Engineer: The target is a response regulator from Bacteroidota, possibly just one domain of it: MNYKRVLVIDDAKIDRYMAEKIMKKYDFTDTVVMVESAMDGLELLEACLENPGSLPELIFLDINMPQMSGFDFLDEYARFPEHIKKKCIIIMLSSSIHPEDKYRAMESPYVYKFLSKPLNADKLQEVSQII

The starting design is a 94-residue minibinder: PEIERRIEVEEVTIDVTVDPKSERQARVFERRVRRVRRDLREIYAEYRRTGDRAALRAAVRDAVRRFVNTLLMVFGSKGFRVRARGLEIDIRVQ

A model of the two together, with the target as the first chain:
């Protein structure tokens, strides 16, 4: 099963490029939307409140971003209406595995999974098995 | 009310019209217009270094598709119109 729409929030151009390429290669999603900051991601989701059917099914959320981290994003995301938060599944991404970051990410009720970058076929397959 | 924008960078022209339902949607639209314009300028800067026209066309197509994907998310399939032309590209969403 492939997703209809995926949102990637990551400030690093190379990481966004790699994510786009791997998702296209394995037909992971019909469309991928990319934003370059947590603030841009929040603004985009807020703009979709008038069109809830257009919300992404998955959000890949980078942890380390300037000004507003992925954790800061989760704090702001918590303020969204519950019916919106139930529609989007959040996968947190890290360029390195720190157990402390993983534990913190998995404490959030909105985070389904914690993965390291780069994304690859196996990691995409793990996410494709979400109910 | 509807907002119309034309983005022109080198050989590429993008005509886009959106129907924002809120000030937030209008702000998002304007920001994404600035971003795709910047992306196209960066793509052409790389082309000036490499001379690789096939890579230029592919990168422009990808940038336009990312722009269209964002508009689809924010405005839905009925809330915008776009046409991008240049470099043997002709992408249209009605």

Where does it sit?

Analyst: Its first helix faces the target's acidic Glu36, Asp40, Glu43 and Glu46, along with Ala47. Its second lies across target Glu20, Thr31, Val33 and Leu44. All structures and binding effects here are computed estimates awaiting experimental confirmation.

Engineer: Does Met73 to Lys, in the binder's second helix, leave binding unchanged?

Analyst: No, predicted binding drops sharply. Met73 rests against target Arg5, Val33, Leu44, Cys48 and Pro56, whereas the variant has no reliable pose. This mostly nonpolar pocket probably resists a charge.

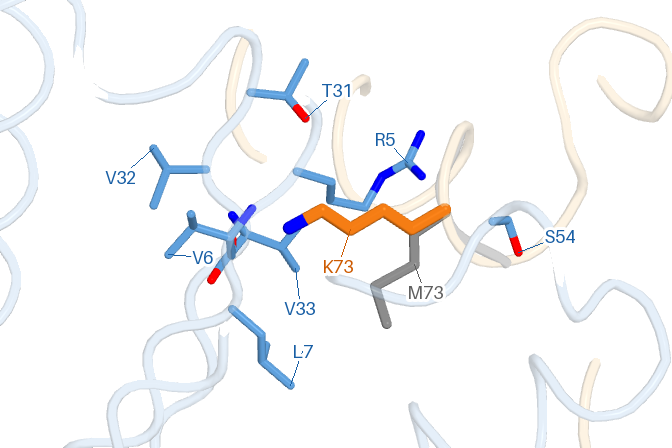
Met73 to Lys, overlaid on the earlier pose, with the old side chain gray, the new orange, and target residues including Arg5 and Val33 blue. In every panel, a dashed line is a polar contact in that particular model; the text follows the consensus of the predictions, so the two can differ.

Engineer: Is the variant with Gln25 to Phe and Leu72 to Ile better than the running best?

Analyst: No, it is predicted to be far poorer and cannot be placed confidently. Phenylalanine cannot reproduce first-helix Gln25's hydrogen bond to the target's Ala47 backbone. Second-helix Leu72 only grazes the target, but either substitution could be responsible.

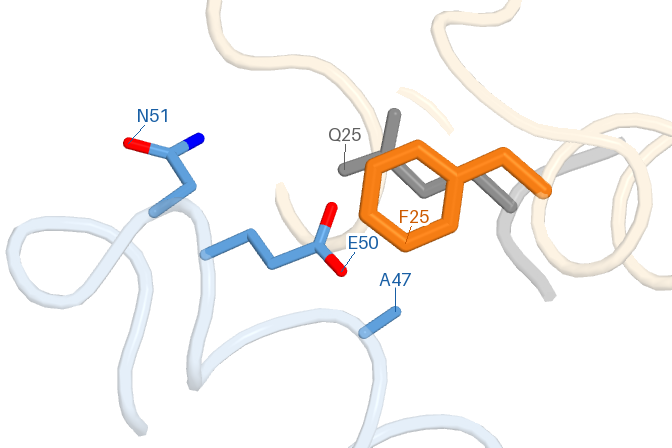
Gln25 to Phe beside target Ala47, Glu50 and Asn51.

Engineer: Should Asp62 to Ser and Asn69 to Ser, in the second helix, go into affinity maturation?

Analyst: No, they are expected to undermine binding. Ser62 removes a like charge near target Glu20, but Ser69 gives up packing on target Thr31 and a hydrogen bond to the Val32 backbone, which may cost more.

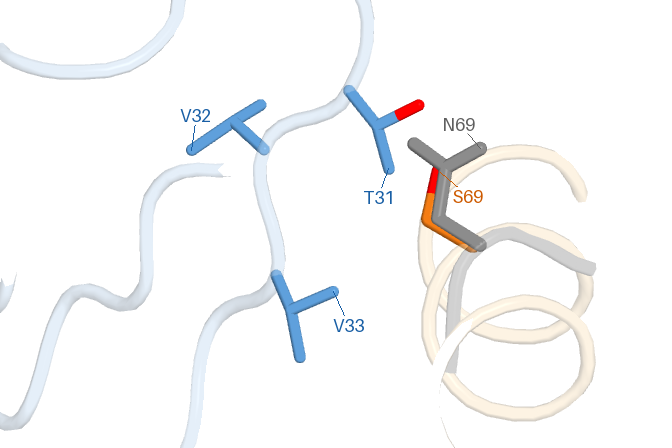
Asn69 to Ser beside target Thr31, Val32 and Val33.

Engineer: Does Arg24 to Ser, in the first helix, make a better binder?

Analyst: Yes, it is predicted to, and it becomes the running best. A hydrogen bond replaces the salt bridge to target Glu46, while binder Lys21 reaches target Glu50 and binder Val28 reaches target Leu44. A smaller side chain may let the helix settle better.

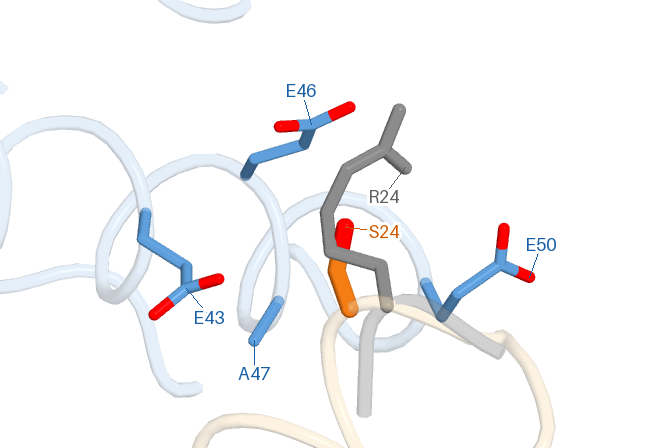
Arg24 to Ser beside target Glu46 and Ala47.

Engineer: Do Asn69 to Tyr and Val74 to Ile leave binding unchanged?

Analyst: No, computed binding falls steeply. Tyr69 still touches target Thr31 but loses the Val32 backbone bond, while second-helix Ile74 adds contact with target Leu44. The lost bond may matter, though the substitutions are not separated.

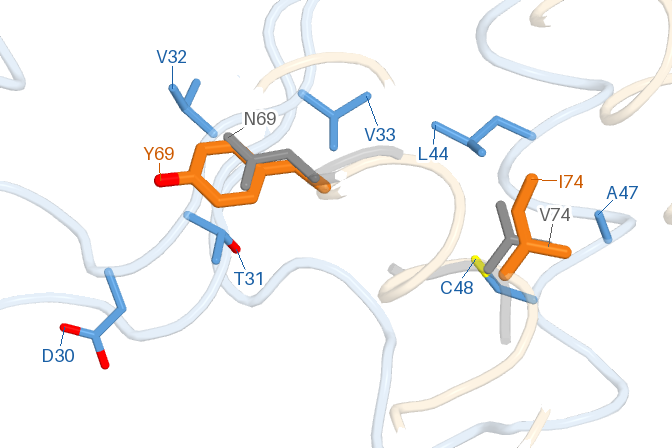
Asn69 to Tyr and Val74 to Ile beside target Thr31, Val32 and Leu44.

Engineer: Is the Arg27 to Met variant better than the running best?

Analyst: No, it is modelled as poorer. First-helix Arg27 forms a salt bridge with target Glu43, which neutral methionine cannot replace. Binder Ser24 also loses its hydrogen bond to target Glu46.

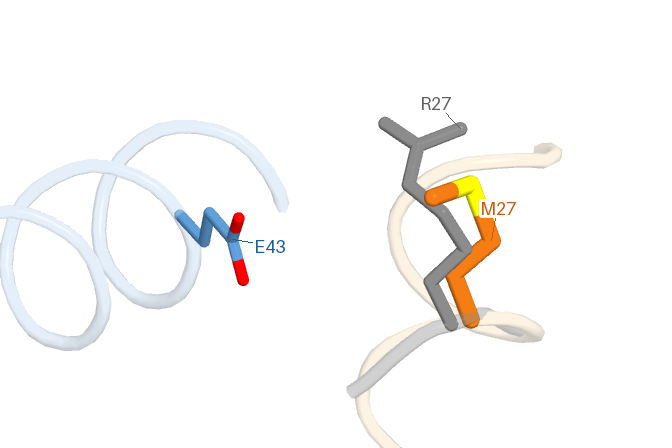
Arg27 to Met beside target Glu43.

Engineer: Should Ser24 to Ala and Arg31 to Lys go forward?

Analyst: Yes, they boost predicted binding and join the running best. Ala24 lies against target Glu46 and Ala47 without the hydrogen bond, and Lys31 keeps the salt bridges to target Asp40 and Glu43. The contacts don't explain the gain, though alanine may stabilize the first helix.

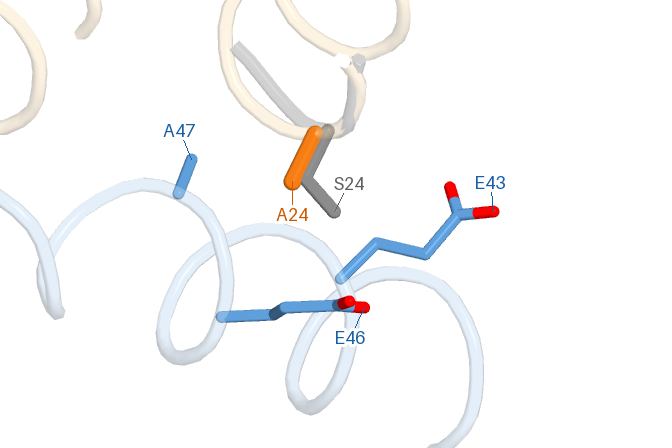
Ser24 to Ala beside target Glu43, Glu46 and Ala47.

Engineer: Do Ala24 to Ile and Val74 to Leu make a better binder?

Analyst: No, a worse one by prediction. Ile24 adds contact with target Glu43, and position 74 shifts from target Ala47 to Leu44. The extra bulk may fit less well at either spot.

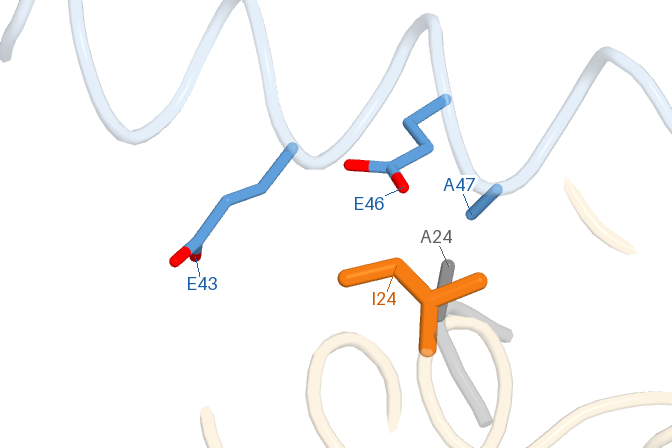
Ala24 to Ile beside target Glu43, Glu46 and Ala47.

Engineer: Do Asn69 to Tyr and Met73 to Ser leave binding unchanged?

Analyst: No, predicted binding plunges, and no dependable pose emerges. Serine is probably too small and polar for methionine's pocket, and tyrosine may again forfeit the bond to target Val32.

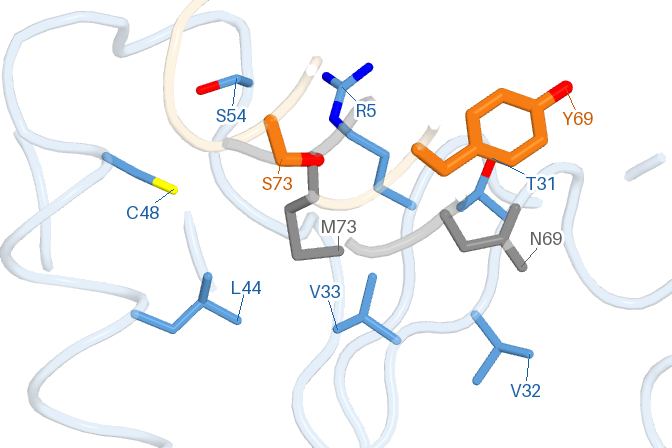
Asn69 to Tyr and Met73 to Ser beside target Arg5, Thr31 and Val33.

Engineer: Does the variant with Thr70 to Ala and Met73 to Trp beat the running best?

Analyst: No, its computed binding is far poorer. Position 70 only skims the target either way. Trp73 spreads onto target Val6 and Leu7, but binder Asn69 loses its hold on target Thr31 and Val32. The large ring may displace the second helix.

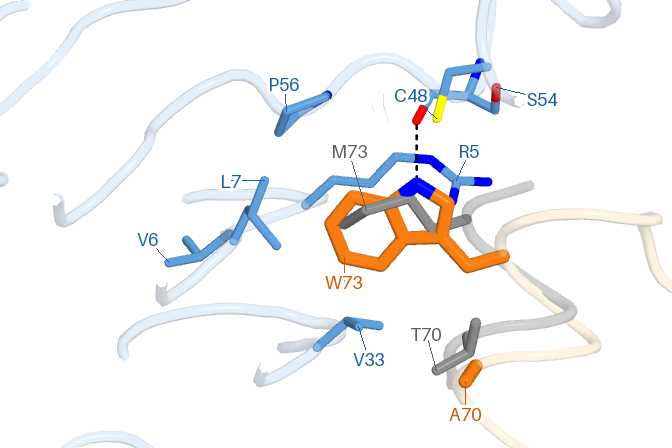
Thr70 to Ala and Met73 to Trp beside target Val6, Leu7 and Val33.

Engineer: Should Met73 to Ala and Val74 to Ala go into affinity maturation?

Analyst: No, they are expected to weaken binding. The alanines make backbone hydrogen bonds to target Ser54 and Asn51, which apparently cannot offset the lost packing against target Arg5, Val33, Pro56 and Ala47.

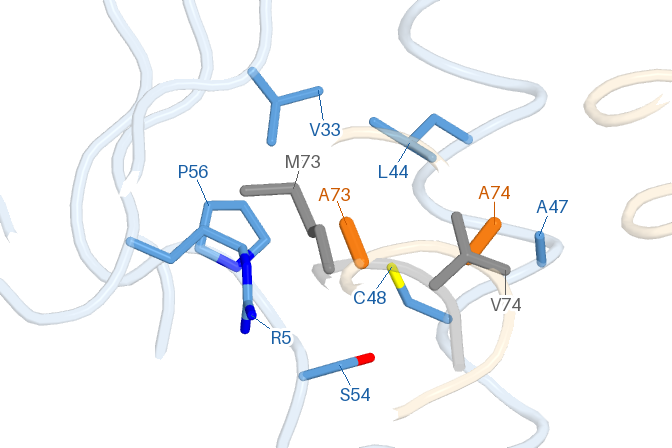
Met73 to Ala and Val74 to Ala beside target Val33, Ala47 and Pro56.

Engineer: Do Ala24 to Gly and Phe75 to Met improve the binder?

Analyst: No, it is predicted to be much worse. Gly24 hardly reaches target Ala47, second-helix Met75 finds no steady partner, and binder Val28 leaves target Leu44. Glycine may loosen the first helix, although its effect is not isolated.

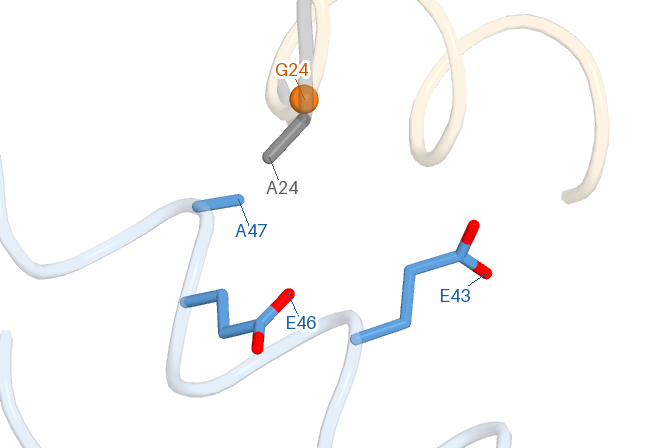
Ala24 to Gly beside target Glu43, Glu46 and Ala47.

Engineer: Does Val28 to Tyr, in the first helix, leave binding unchanged?

Analyst: Yes, predicted binding is about the same. Tyr28 adds packing and a hydrogen bond to target Asp40, but losses elsewhere, including binder Arg32's bond to the target's Met34 backbone, may cancel that.

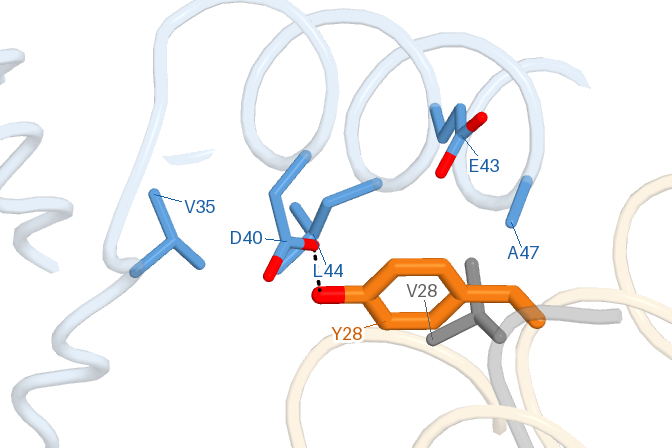
Val28 to Tyr beside target Asp40, Glu43 and Leu44.

Engineer: Is the variant with Lys21 to Tyr and Leu72 to Gln better than the running best?

Analyst: No, it is modelled as poorer. In a binder loop, Tyr21 nearly lets go of target Glu50, which may prefer a positive neighbor. Gln72 also loses a faint contact with target Thr31.

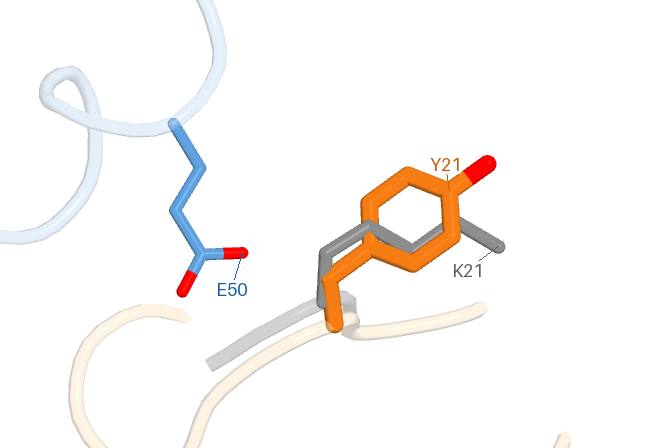
Lys21 to Tyr beside target Glu50.

Engineer: Should Ala24 to Tyr and Met73 to Ala go forward?

Analyst: No, they severely undermine predicted binding, leaving the pose uncertain. Tyrosine may crowd target Glu46 and Ala47, while alanine probably underfills the pocket at target Val33.

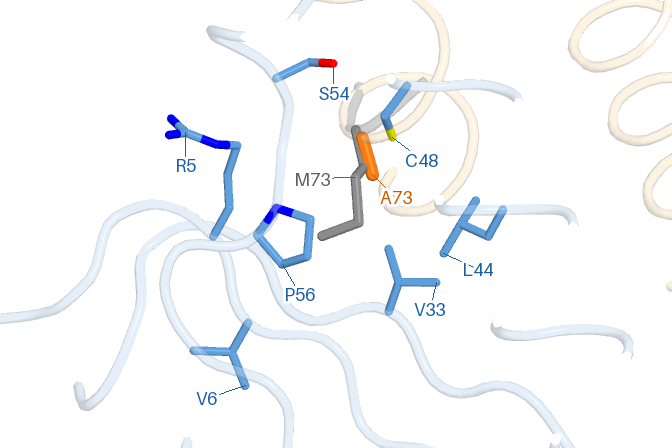
Met73 to Ala, overlaid on the earlier pose, beside target Arg5, Val33 and Pro56.

Engineer: Does Lys31 to Tyr make a better binder?

Analyst: No, a worse one as computed. Salt bridges to target Asp40 and Glu43 give way to a hydrogen bond with target Glu36, suggesting this acidic patch favors a positive charge.

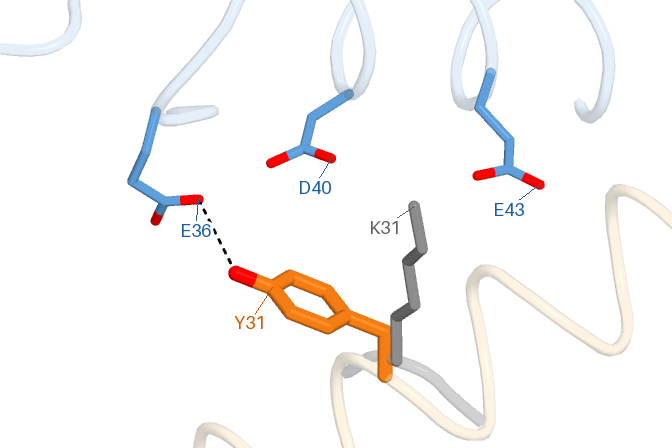
Lys31 to Tyr beside target Glu36, Asp40 and Glu43.

Engineer: Does Lys21 to Arg leave binding unchanged?

Analyst: Yes, essentially unchanged in the predictions, so lysine stays. Arginine keeps the charge and the contact with target Glu50, adding a hydrogen bond to its backbone without evident benefit.

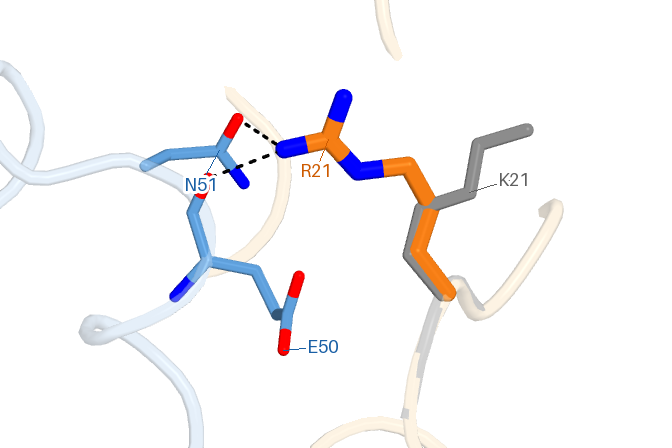
Lys21 to Arg beside target Glu50 and Asn51.

Engineer: Is the variant with Arg32 to Leu and Arg66 to His better than the running best?

Analyst: Yes, it is predicted to bind better, and both substitutions are kept. Second-helix His66 trades a salt bridge with target Glu20 for a hydrogen bond and also rests on target Met34. First-helix Leu32 has no steady contact, but binder Arg35 takes over its bond to the Met34 backbone. Either change could supply the gain.

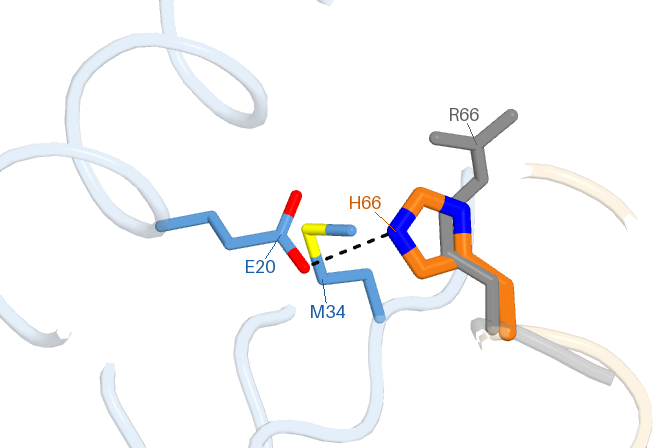
Arg66 to His beside target Glu20 and Met34.

Engineer: Should Val28 to Ala and Arg65 to Gln go into affinity maturation?

Analyst: They are optional; predicted binding is about the same, and the running best stands. Ala28 sheds most of valine's packing, perhaps offset by binder Val74 meeting target Ala47. Second-helix position 65 has no steady contact either way.

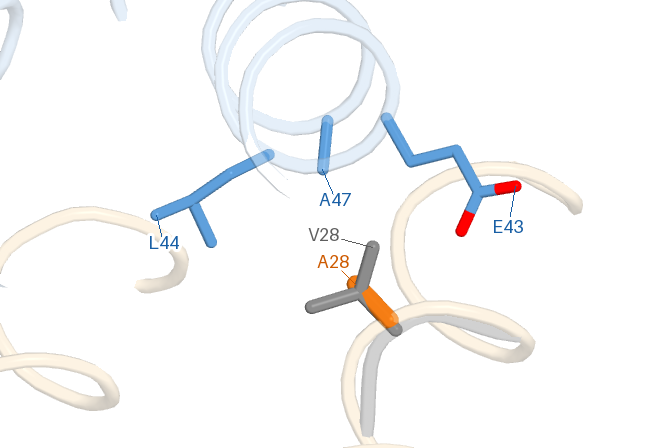
Val28 to Ala beside target Glu43, Leu44 and Ala47.

Engineer: Which design is best overall?

Analyst: The one carrying Arg24 to Ala, Arg31 to Lys, Arg32 to Leu and Arg66 to His. It has a confidently modelled interface and is predicted to bind far better than the start: PEIERRIEVEEVTIDVTVDPKSEAQARVFEKLVRRVRRDLREIYAEYRRTGDRAALRAAVRDAVRHFVNTLLMVFGSKGFRVRARGLEIDIRVQ

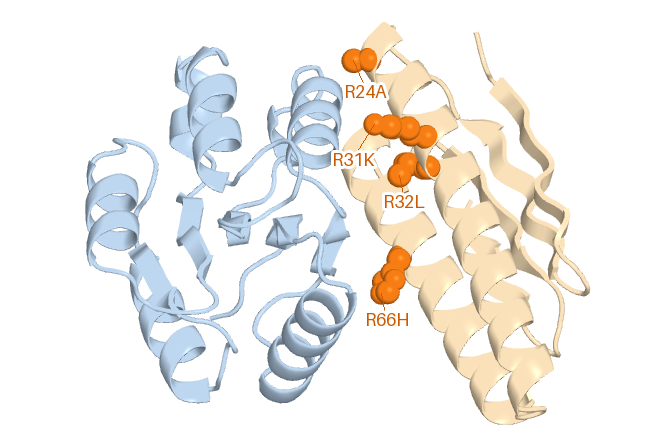
The final complex, with the target pale blue, the binder pale orange and side chains that differ from the start as orange spheres.

Engineer: What does this target want from a binder?

Analyst: On the binder's second helix, the predictions favor Met73's flexible, nonpolar side chain among target Val33, Leu44 and Pro56. Every variant replacing it fares worse, though only lysine is examined alone. Paired substitutions also support keeping Asn69 by target Thr31 and Val74 by target Leu44, and placing His66, together with Leu32, near target Glu20 and Met34.

On the first helix, they favor positive side chains at 27 and 31 facing the target's Asp40 and Glu43 patch, and a small alanine or serine at 24. Binder Gln25 holds the target's Ala47 backbone, binder Arg35 and Arg38 pair with target Glu36, and position 28 tolerates different sizes.

The predictions argue against adding charge at 73 or removing it at 27 or 31. Less certainly, since the evidence comes from pairs, they disfavor very small or very large side chains at 73, and glycine or bulk at 24.